Student: What surface does this antibody Fv cover on its target, the UPF0033 domain-containing protein from Pyrodictium delaneyi? Here are the starting sequences.

Target: MAQQGEVVDLRGKICPEPYVRAMKLLEQAPKGSVLRIVMDSWRRVIMLVSAVKALGMKVDVAKHDEKSFLITIEKSVEEKKEKS

Binder: VH: EVQLQQSGPELVQPGASVKISCKTSGYDMTYFFTHWVKQSHGKSLEWIGGIFPYRGVTSYKQSFKDKATLTVDKSSSTAYMELNSLTSEDSAVYYCATDFGEYWGQGTLVTVSA VL: DILLTQSPAILSVSPGERVSFSCRASQSIEIFLHWFQQRINGSPRLLIEYATELLSGIPSRFSGSGSGTDFTLTINSVESEDIADYYCQQTLSKPYTFGSGTKLEIK

Co-folded model of the target and the binder:
């Protein structure tokens, strides 16, 4: 399972699998930990950020290299329901 | 192959409730929103709300908060929408759809008769 | 709520003609604009996501452009199977909203 500071590289994976794999990693991560994921598809990044925000978790997106993004997720100790 | 199969048409009396099912297959619905959309005859589409099964997170358009209740049964891969206190204004086709609308159910016609 | 204004309400063209559908947002929705086709008695069908990204399986005669507040769906050579209503939808901000639609008729 990913720990704080560990980066999971999902670049080059077929579209449906990277998002689902990221969500499964988040599900398995310890509460209060930080998950770092690299993705190279803006569509998948949007999908992951939307899901993480719906869960009330903090998420940051930064450029990783020319064609990819680093998504940093703080898995909250207590998860919130959707805000709207 | 992703499919969303909705329950059949409903003819109901004013004041009644109806529960529409949306059975999903071909993907794991746990990690995707299921959205519900209303379309009255001859009119545009109206987003009702969505449910994210992973934690049961729901979101509703304000006008539907007291009208619709979204639930999911992950074991049967089925999403549900219950509409309460039906009036003629609720007569419409109701659709379920995957996140961002890539896949849609076939629609469920609800007719509220006098 | 973000209002999406589609114009015109009806487009009537001949087969093979180029046609464009307009969608204007009441405030910037960046690229969070999607186009749907709905044939008579059919469910909505996603054509274009994020303003410009054509879905797999959608004919290449369809294209999308724009960002911010002004968006266009284009069919570069209309075919008879394109007779349908066309809707735009925004997903930047909840509640998600749809435009009122444009009906495409073939002369």
């Amino acid at each position: 399972m990913a720990q704080q500071g560990e980066v999971v590289d999902l670049r080059g994976k077929i579209c449906p699998e990277p998002y689902v794999r990221a969500m499964k990693l988040l599900e398995q991560a310890p509460k209060g930990s930080v998950l770092r994921i690299v993705m190279d598809s803006w569509r998948r990044v949007i999908m992951l950020v939307s899901a993480v925000k719906a869960l009330g978790m903090k998420v940051d997106v930064a450029k990783h290299d020319e064609k990819s993004f680093l998504i940093t997720i703080e898995k909250s100790v207590e998860e919130k329901k959707e805000k709207s | 192959e992703v499919q969303l199969q909705q329950s059949g048409p409903e003819l109901v009396q004013p004041g009644a409730s109806v529960k529409i099912s949306c059975k999903t297959s071909g993907y794991d619905m746990t990690y995707f929103f299921t959205h519900w959309v209303k379309q009255s005859h001859g009119k545009s589409l109206e987003w009702i709300g969505g449910i994210f099964p992973y934690r049961g997170v729901t979101s509703y358009k304000q006008s539907f908060k007291d009208k619709a209740t979204l639930t999911v049964d992950k074991s049967s891969s089925t999403a549900y929408m219950e509409l309460n206190s039906l009036t003629s204004e609720d007569s419409a086709v109701y659709y379920c759809a995957t996140d961002f609308g890539e896949y849609w159910g076939q629609g469920t016609l609800v007719t509220v008769s006098a | 709520d973000i209002l999406l204004t589609q114009s015109p309400a009806i487009l009537s063209v001949s087969p093979g003609e180029r046609v464009s559908f307009s969608c204007r947002a009441s405030q910037s929705i960046e690229i969070f604009l999607h186009w749907f086709q709905q044939r008579i008695n059919g469910s909505p069908r996603l054509l274009i996501e994020y303003a410009t990204e054509l879905l797999s399986g959608i004919p290449s005669r369809f294209s999308g452009s724009g960002s911010g507040t002004d968006f266009t769906l284009t069919i570069n050579s209309v075919e008879s199977e394109d007779i349908a209503d066309y809707y735009c939808q925004q997903t930047l901000s909840k509640p998600y909203t749809f435009g009122s639609g444009t009906k495409l008729e073939i002369k």

Tutor: Mostly a helical face, with nonpolar side chains flanked by charged ones. Every structure and binding effect we discuss is a model prediction, not an experimental finding. Numbering runs sequentially along each chain. Binder residues are marked heavy or light; all others are the target's.

Student: How does the variant with heavy Y31Q and heavy T58W compare with our first reference, the starting design?

Tutor: It is predicted to bind far more weakly, with no reliable placement. Heavy Tyr31 in CDR-H1 normally lies against Val20, Met23 and Lys24, hydrogen-bonding to Glu27 and, through a backbone bond, to Tyr19. Heavy Thr58 only grazes Glu82. Losing the ring seems the likelier cause, though the bulky tryptophan could contribute.

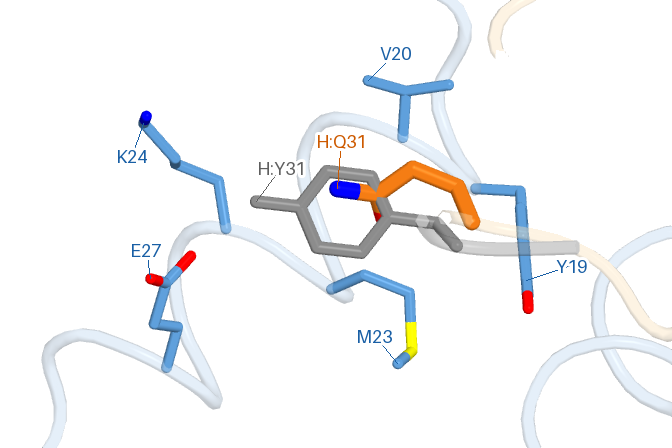
Heavy Y31Q, old side chain gray and new orange, with target Tyr19, Val20, Met23, Lys24 and Glu27 in blue. Throughout, dashed lines are the polar contacts of just the one model drawn; the discussion ignores those that don't recur across predictions.

Student: Any binding benefit from heavy F32S with light I31L?

Tutor: None; the pair is a predicted liability. Heavy Phe32 covers Tyr19, Val20 and Met47, whereas serine just brushes Met47. Light position 31 loses a faint touch on Trp42. Serine is probably too small and polar for its patch.

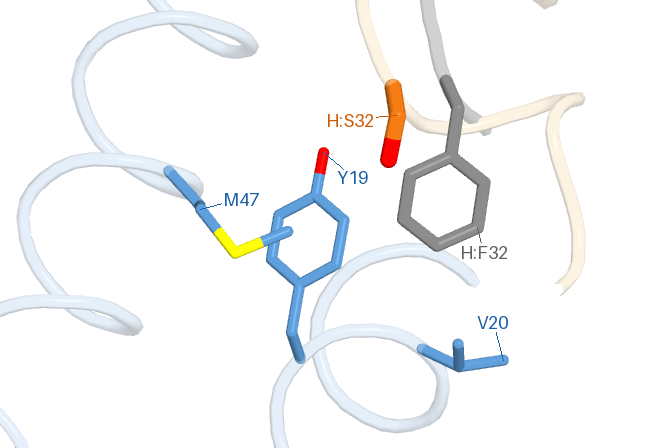
Heavy F32S with target Tyr19, Val20 and Met47.

Student: Do heavy F32I and heavy F33M reduce affinity?

Tutor: Yes, predicted affinity falls. Isoleucine retains only Tyr19, while methionine gives up the ring's contact with Ala54 and scarcely reaches Ser50. Being hydrophobic appears insufficient without the phenylalanines' broad shape.

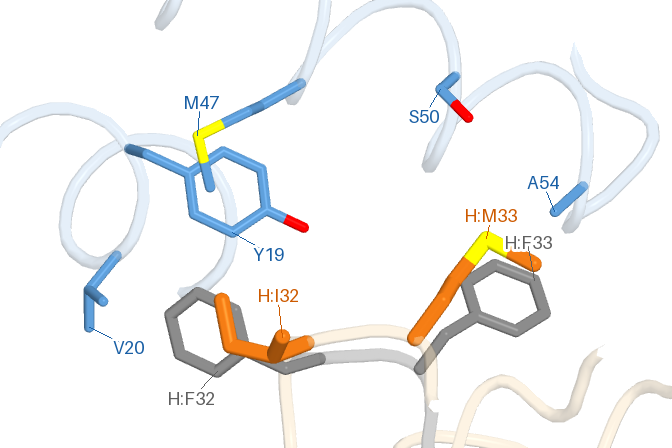
Heavy F32I and F33M with target Tyr19, Val20, Met47, Ser50 and Ala54.

Student: How does heavy Y31E with heavy Y54F bind?

Tutor: Far more weakly than the reference, the model predicts, and its position is uncertain. Heavy Tyr54 in CDR-H2, normally against Met23, Glu27 and Leu55, loses only a hydroxyl. Heavy position 31 swaps its ring for a negative charge near Glu27, which looks more damaging.

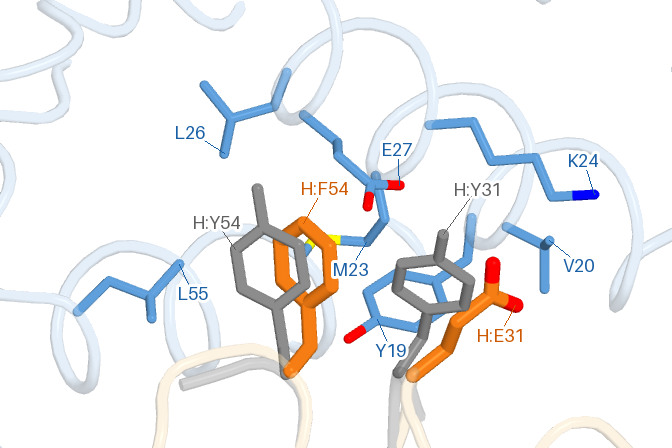
Heavy Y31E and Y54F, laid onto the earlier design's pose, near target Tyr19, Met23, Glu27 and Leu55.

Student: Is anything gained from heavy T58N with light F32I?

Tutor: No, weaker binding is expected. Light Phe32 in CDR-L1 rests on Ile46, but isoleucine makes no lasting contact, perhaps lacking the reach. Heavy position 58 also loses its marginal touch on Glu82.

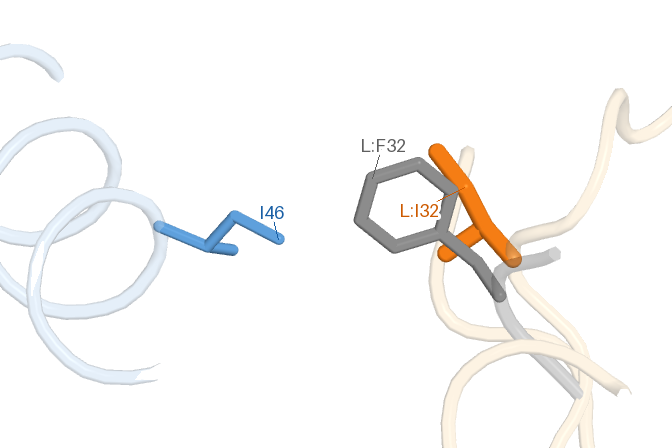
Light F32I with target Ile46.

Student: Do heavy R55G and heavy F100E lower affinity?

Tutor: No, they raise predicted affinity, and this becomes the reference. Glycine gives up the arginine's salt bridge to Glu79 and most contact with Leu55, but removes a positive charge near Lys75. In CDR-H3, glutamate loses the phenylalanine's contact with Met47. Relieved repulsion may help, but the contacts don't really explain the gain.

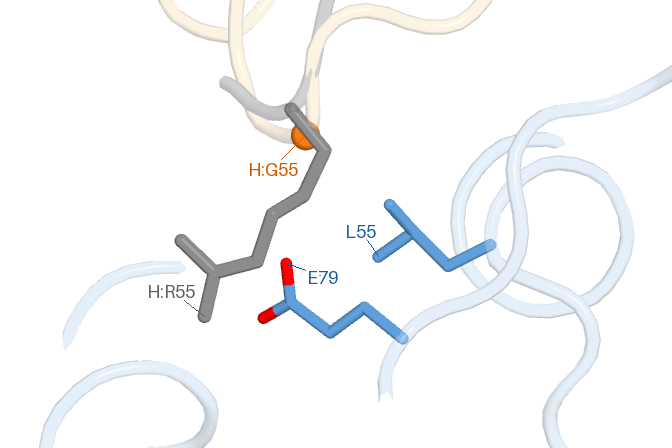
Heavy R55G with target Leu55 and Glu79.

Student: How does the variant adding heavy T58H and light Y50F compare?

Tutor: It is modelled to bind much as the reference does, so neither is kept. Phenylalanine in CDR-L2 covers Trp42 and Ile46 as tyrosine does, suggesting the hydroxyl is dispensable. Histidine merely skims the target's tail.

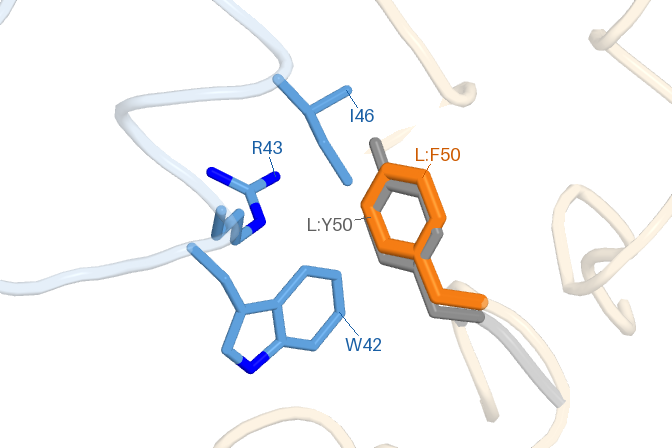
Light Y50F with target Trp42, Arg43 and Ile46.

Student: Any benefit from heavy S59Y with light Y50M?

Tutor: No predicted benefit or harm, so the reference stands. Methionine also covers Trp42 and Ile46, so a ring may be unnecessary there. Heavy Tyr59 gains contact with Ala54, and Arg43 trades its salt bridge with light Glu53 for one with heavy Glu102.

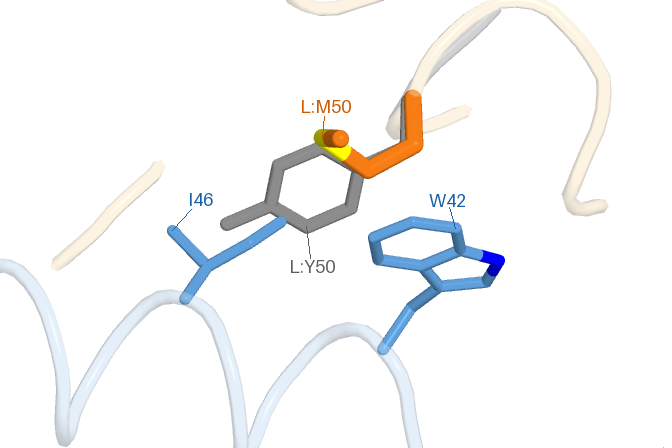
Light Y50M with target Trp42 and Ile46, the old binder laid onto the new pose.

Student: Do heavy Y31F and light Y50D reduce affinity?

Tutor: Yes, in the prediction they do. Heavy Phe31 keeps Tyr19, Met23 and Lys24 but loses Val20 and, lacking a hydroxyl, the Glu27 hydrogen bond. Light Asp50 abandons Trp42 and Ile46 for a salt bridge to Arg43, while light Glu53 loses both that bridge and Trp42. Either replacement could be responsible.

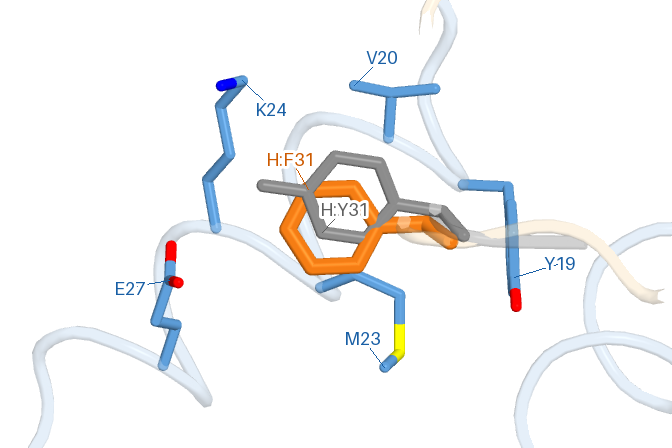
Heavy Y31F with target Tyr19, Val20, Met23, Lys24 and Glu27.

Student: How does heavy Y31D with heavy G56E fare?

Tutor: Computed binding is far weaker, with no dependable pose. Heavy Gly56 has no stable contact to lose, though replacing glycine can strain a loop. Aspartate at heavy position 31 plausibly repeats glutamate's problem: no ring, and a like charge near Glu27.

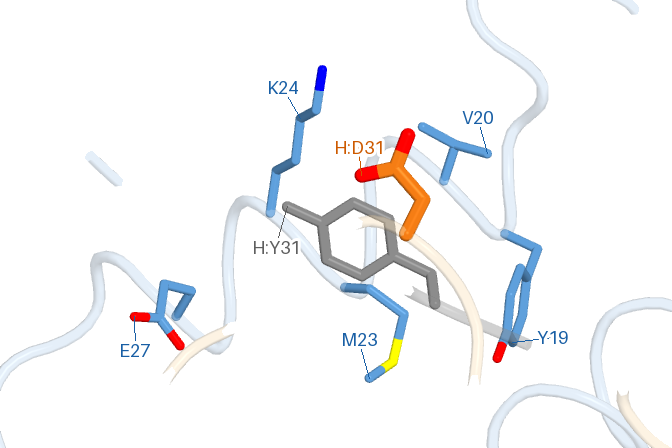
Heavy Y31D with target Tyr19, Val20, Met23, Lys24 and Glu27.

Student: Does binding benefit from heavy F52I with heavy Y54R?

Tutor: No, they are a large predicted liability, leaving the placement uncertain. In the reference, heavy Phe52 lies on Ala51 and Leu55, and heavy Tyr54 on Met23, Glu27 and Leu55. Both rings go, and a charge enters a largely nonpolar area.

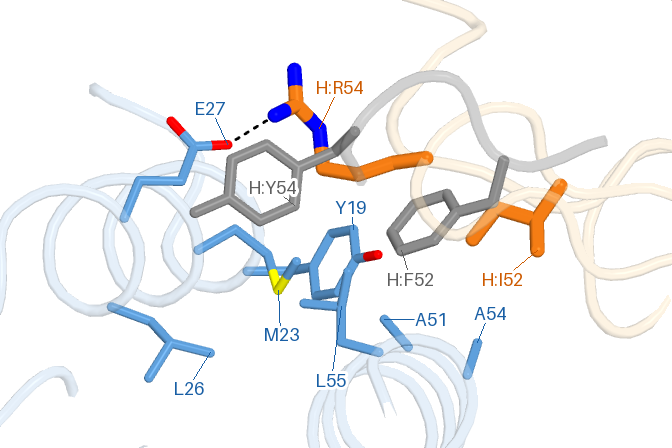
Heavy F52I and Y54R near target Met23, Glu27, Ala51 and Leu55.

Student: Does heavy F52I with heavy Y54L reduce affinity?

Tutor: No, predicted affinity stays about level, and the reference is unchanged. Isoleucine only grazes Met23, leucine keeps Glu27, and heavy Val57 picks up Leu55. Only heavy position 54 differs from the previous variant, which points to arginine as the problem there.

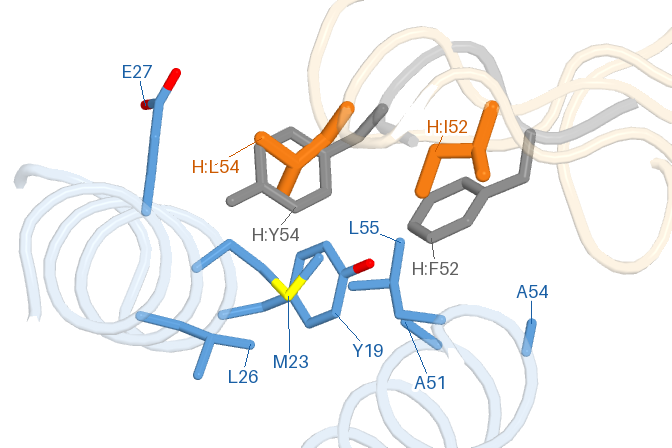
Heavy F52I and Y54L near target Met23, Glu27, Ala51 and Leu55.

Student: How does heavy Y54L bind when paired with heavy T34V?

Tutor: More tightly, by prediction, making this the reference. Leucine keeps only Leu55 of the tyrosine's partners, but heavy Tyr31 gains packing against Tyr19 and Glu27, and heavy Phe33 against Ser50. Light Glu53 loses Trp42 and Arg43. Heavy position 34 has no steady contact either way, so valine might act by settling CDR-H1; neither replacement can be credited alone.

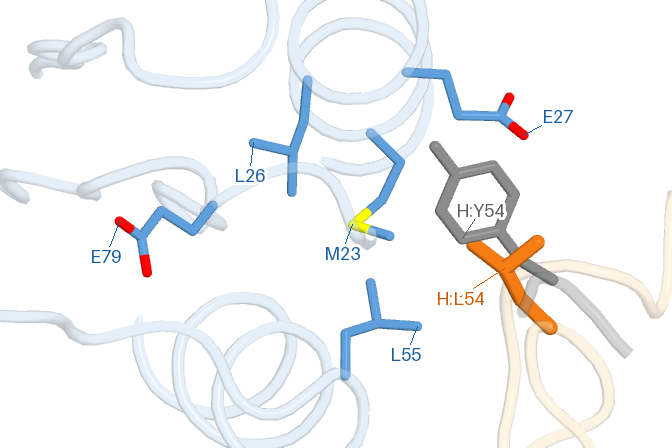
Heavy Y54L with target Met23, Leu26, Glu27, Leu55 and Glu79.

Student: Any benefit from heavy D28T with heavy F52L?

Tutor: Yes, a predicted benefit, and both carry forward. Leucine holds Ala51 and Leu55 while releasing Met23 and Ala54. Heavy Phe33 gains Ala51, light Glu53 regains Trp42, and some other contacts lapse. Heavy position 28 stays out of steady contact. A smaller side chain may let its neighbors fit better, but the contacts leave the cause open.

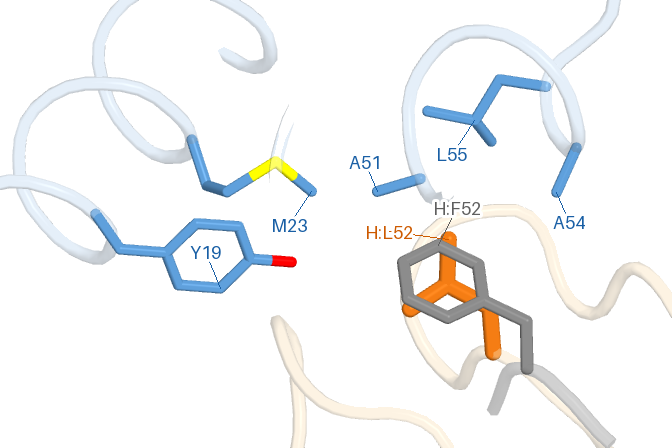
Heavy F52L with target Tyr19, Met23, Ala51, Ala54 and Leu55.

Student: Do heavy L54R and light Y50G reduce affinity?

Tutor: Yes, predicted affinity drops sharply, and the binder shifts. Heavy Leu54, by now resting on Glu27, becomes an arginine that only skims Glu27, Leu55 and Glu79. Glycine forfeits light Tyr50's contacts with Trp42, Arg43 and Ile46. Both replacements plausibly hurt.

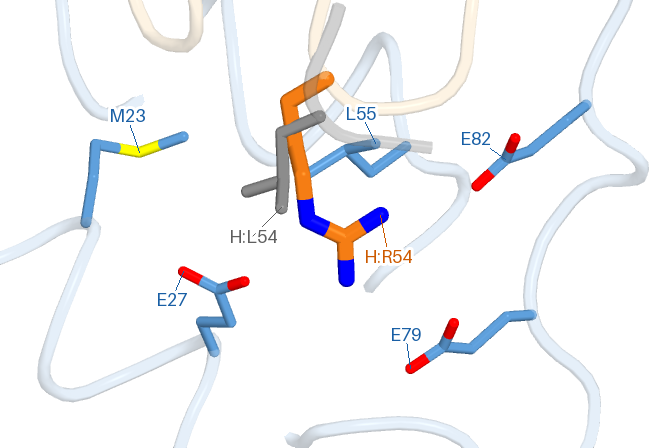
Heavy L54R with target Met23, Glu27, Leu55, Glu79 and Glu82.

Student: Which design comes out best?

Tutor: The one carrying heavy D28T, T34V, F52L, Y54L, R55G and F100E, with the light chain unchanged. It is predicted to bind far better than the start, with a confidently modelled interface.

Final design: VH: EVQLQQSGPELVQPGASVKISCKTSGYTMTYFFVHWVKQSHGKSLEWIGGILPLGGVTSYKQSFKDKATLTVDKSSSTAYMELNSLTSEDSAVYYCATDEGEYWGQGTLVTVSA VL: DILLTQSPAILSVSPGERVSFSCRASQSIEIFLHWFQQRINGSPRLLIEYATELLSGIPSRFSGSGSGTDFTLTINSVESEDIADYYCQQTLSKPYTFGSGTKLEIK

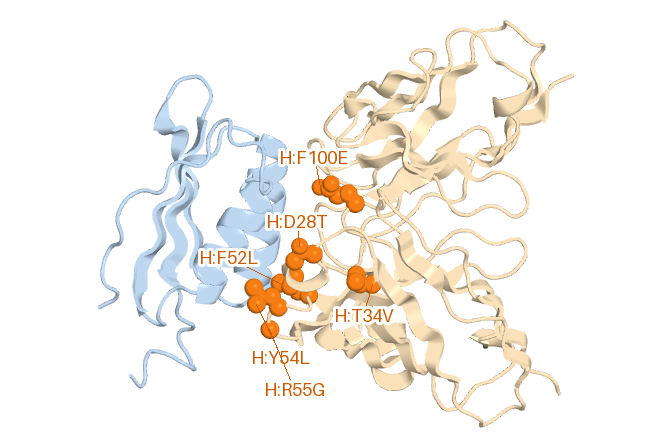
The whole final complex, target pale blue and binder pale orange, with side chains that differ from the start as orange spheres.

Student: What does this target want from a binder?

Tutor: With the caution that replacements come in pairs, the predictions favor aromatic coverage of its helices. That means heavy Tyr31 across Val20, Met23 and Lys24, bonding to Glu27; heavy Phe32 on Tyr19, Val20 and Met47; heavy Phe33 on Ala51 and Ala54; and light Phe32 on Ile46. Leucines suit heavy positions 52 and 54. Light position 50 appears to need a sizable hydrophobic side chain over Trp42 and Ile46, while light Glu49 and light Glu53 pair with Arg43.

The predictions argue against replacing heavy Tyr31, especially with an acid, shrinking those phenylalanines, putting arginine at heavy position 54, or leaving Trp42 and Ile46 uncovered.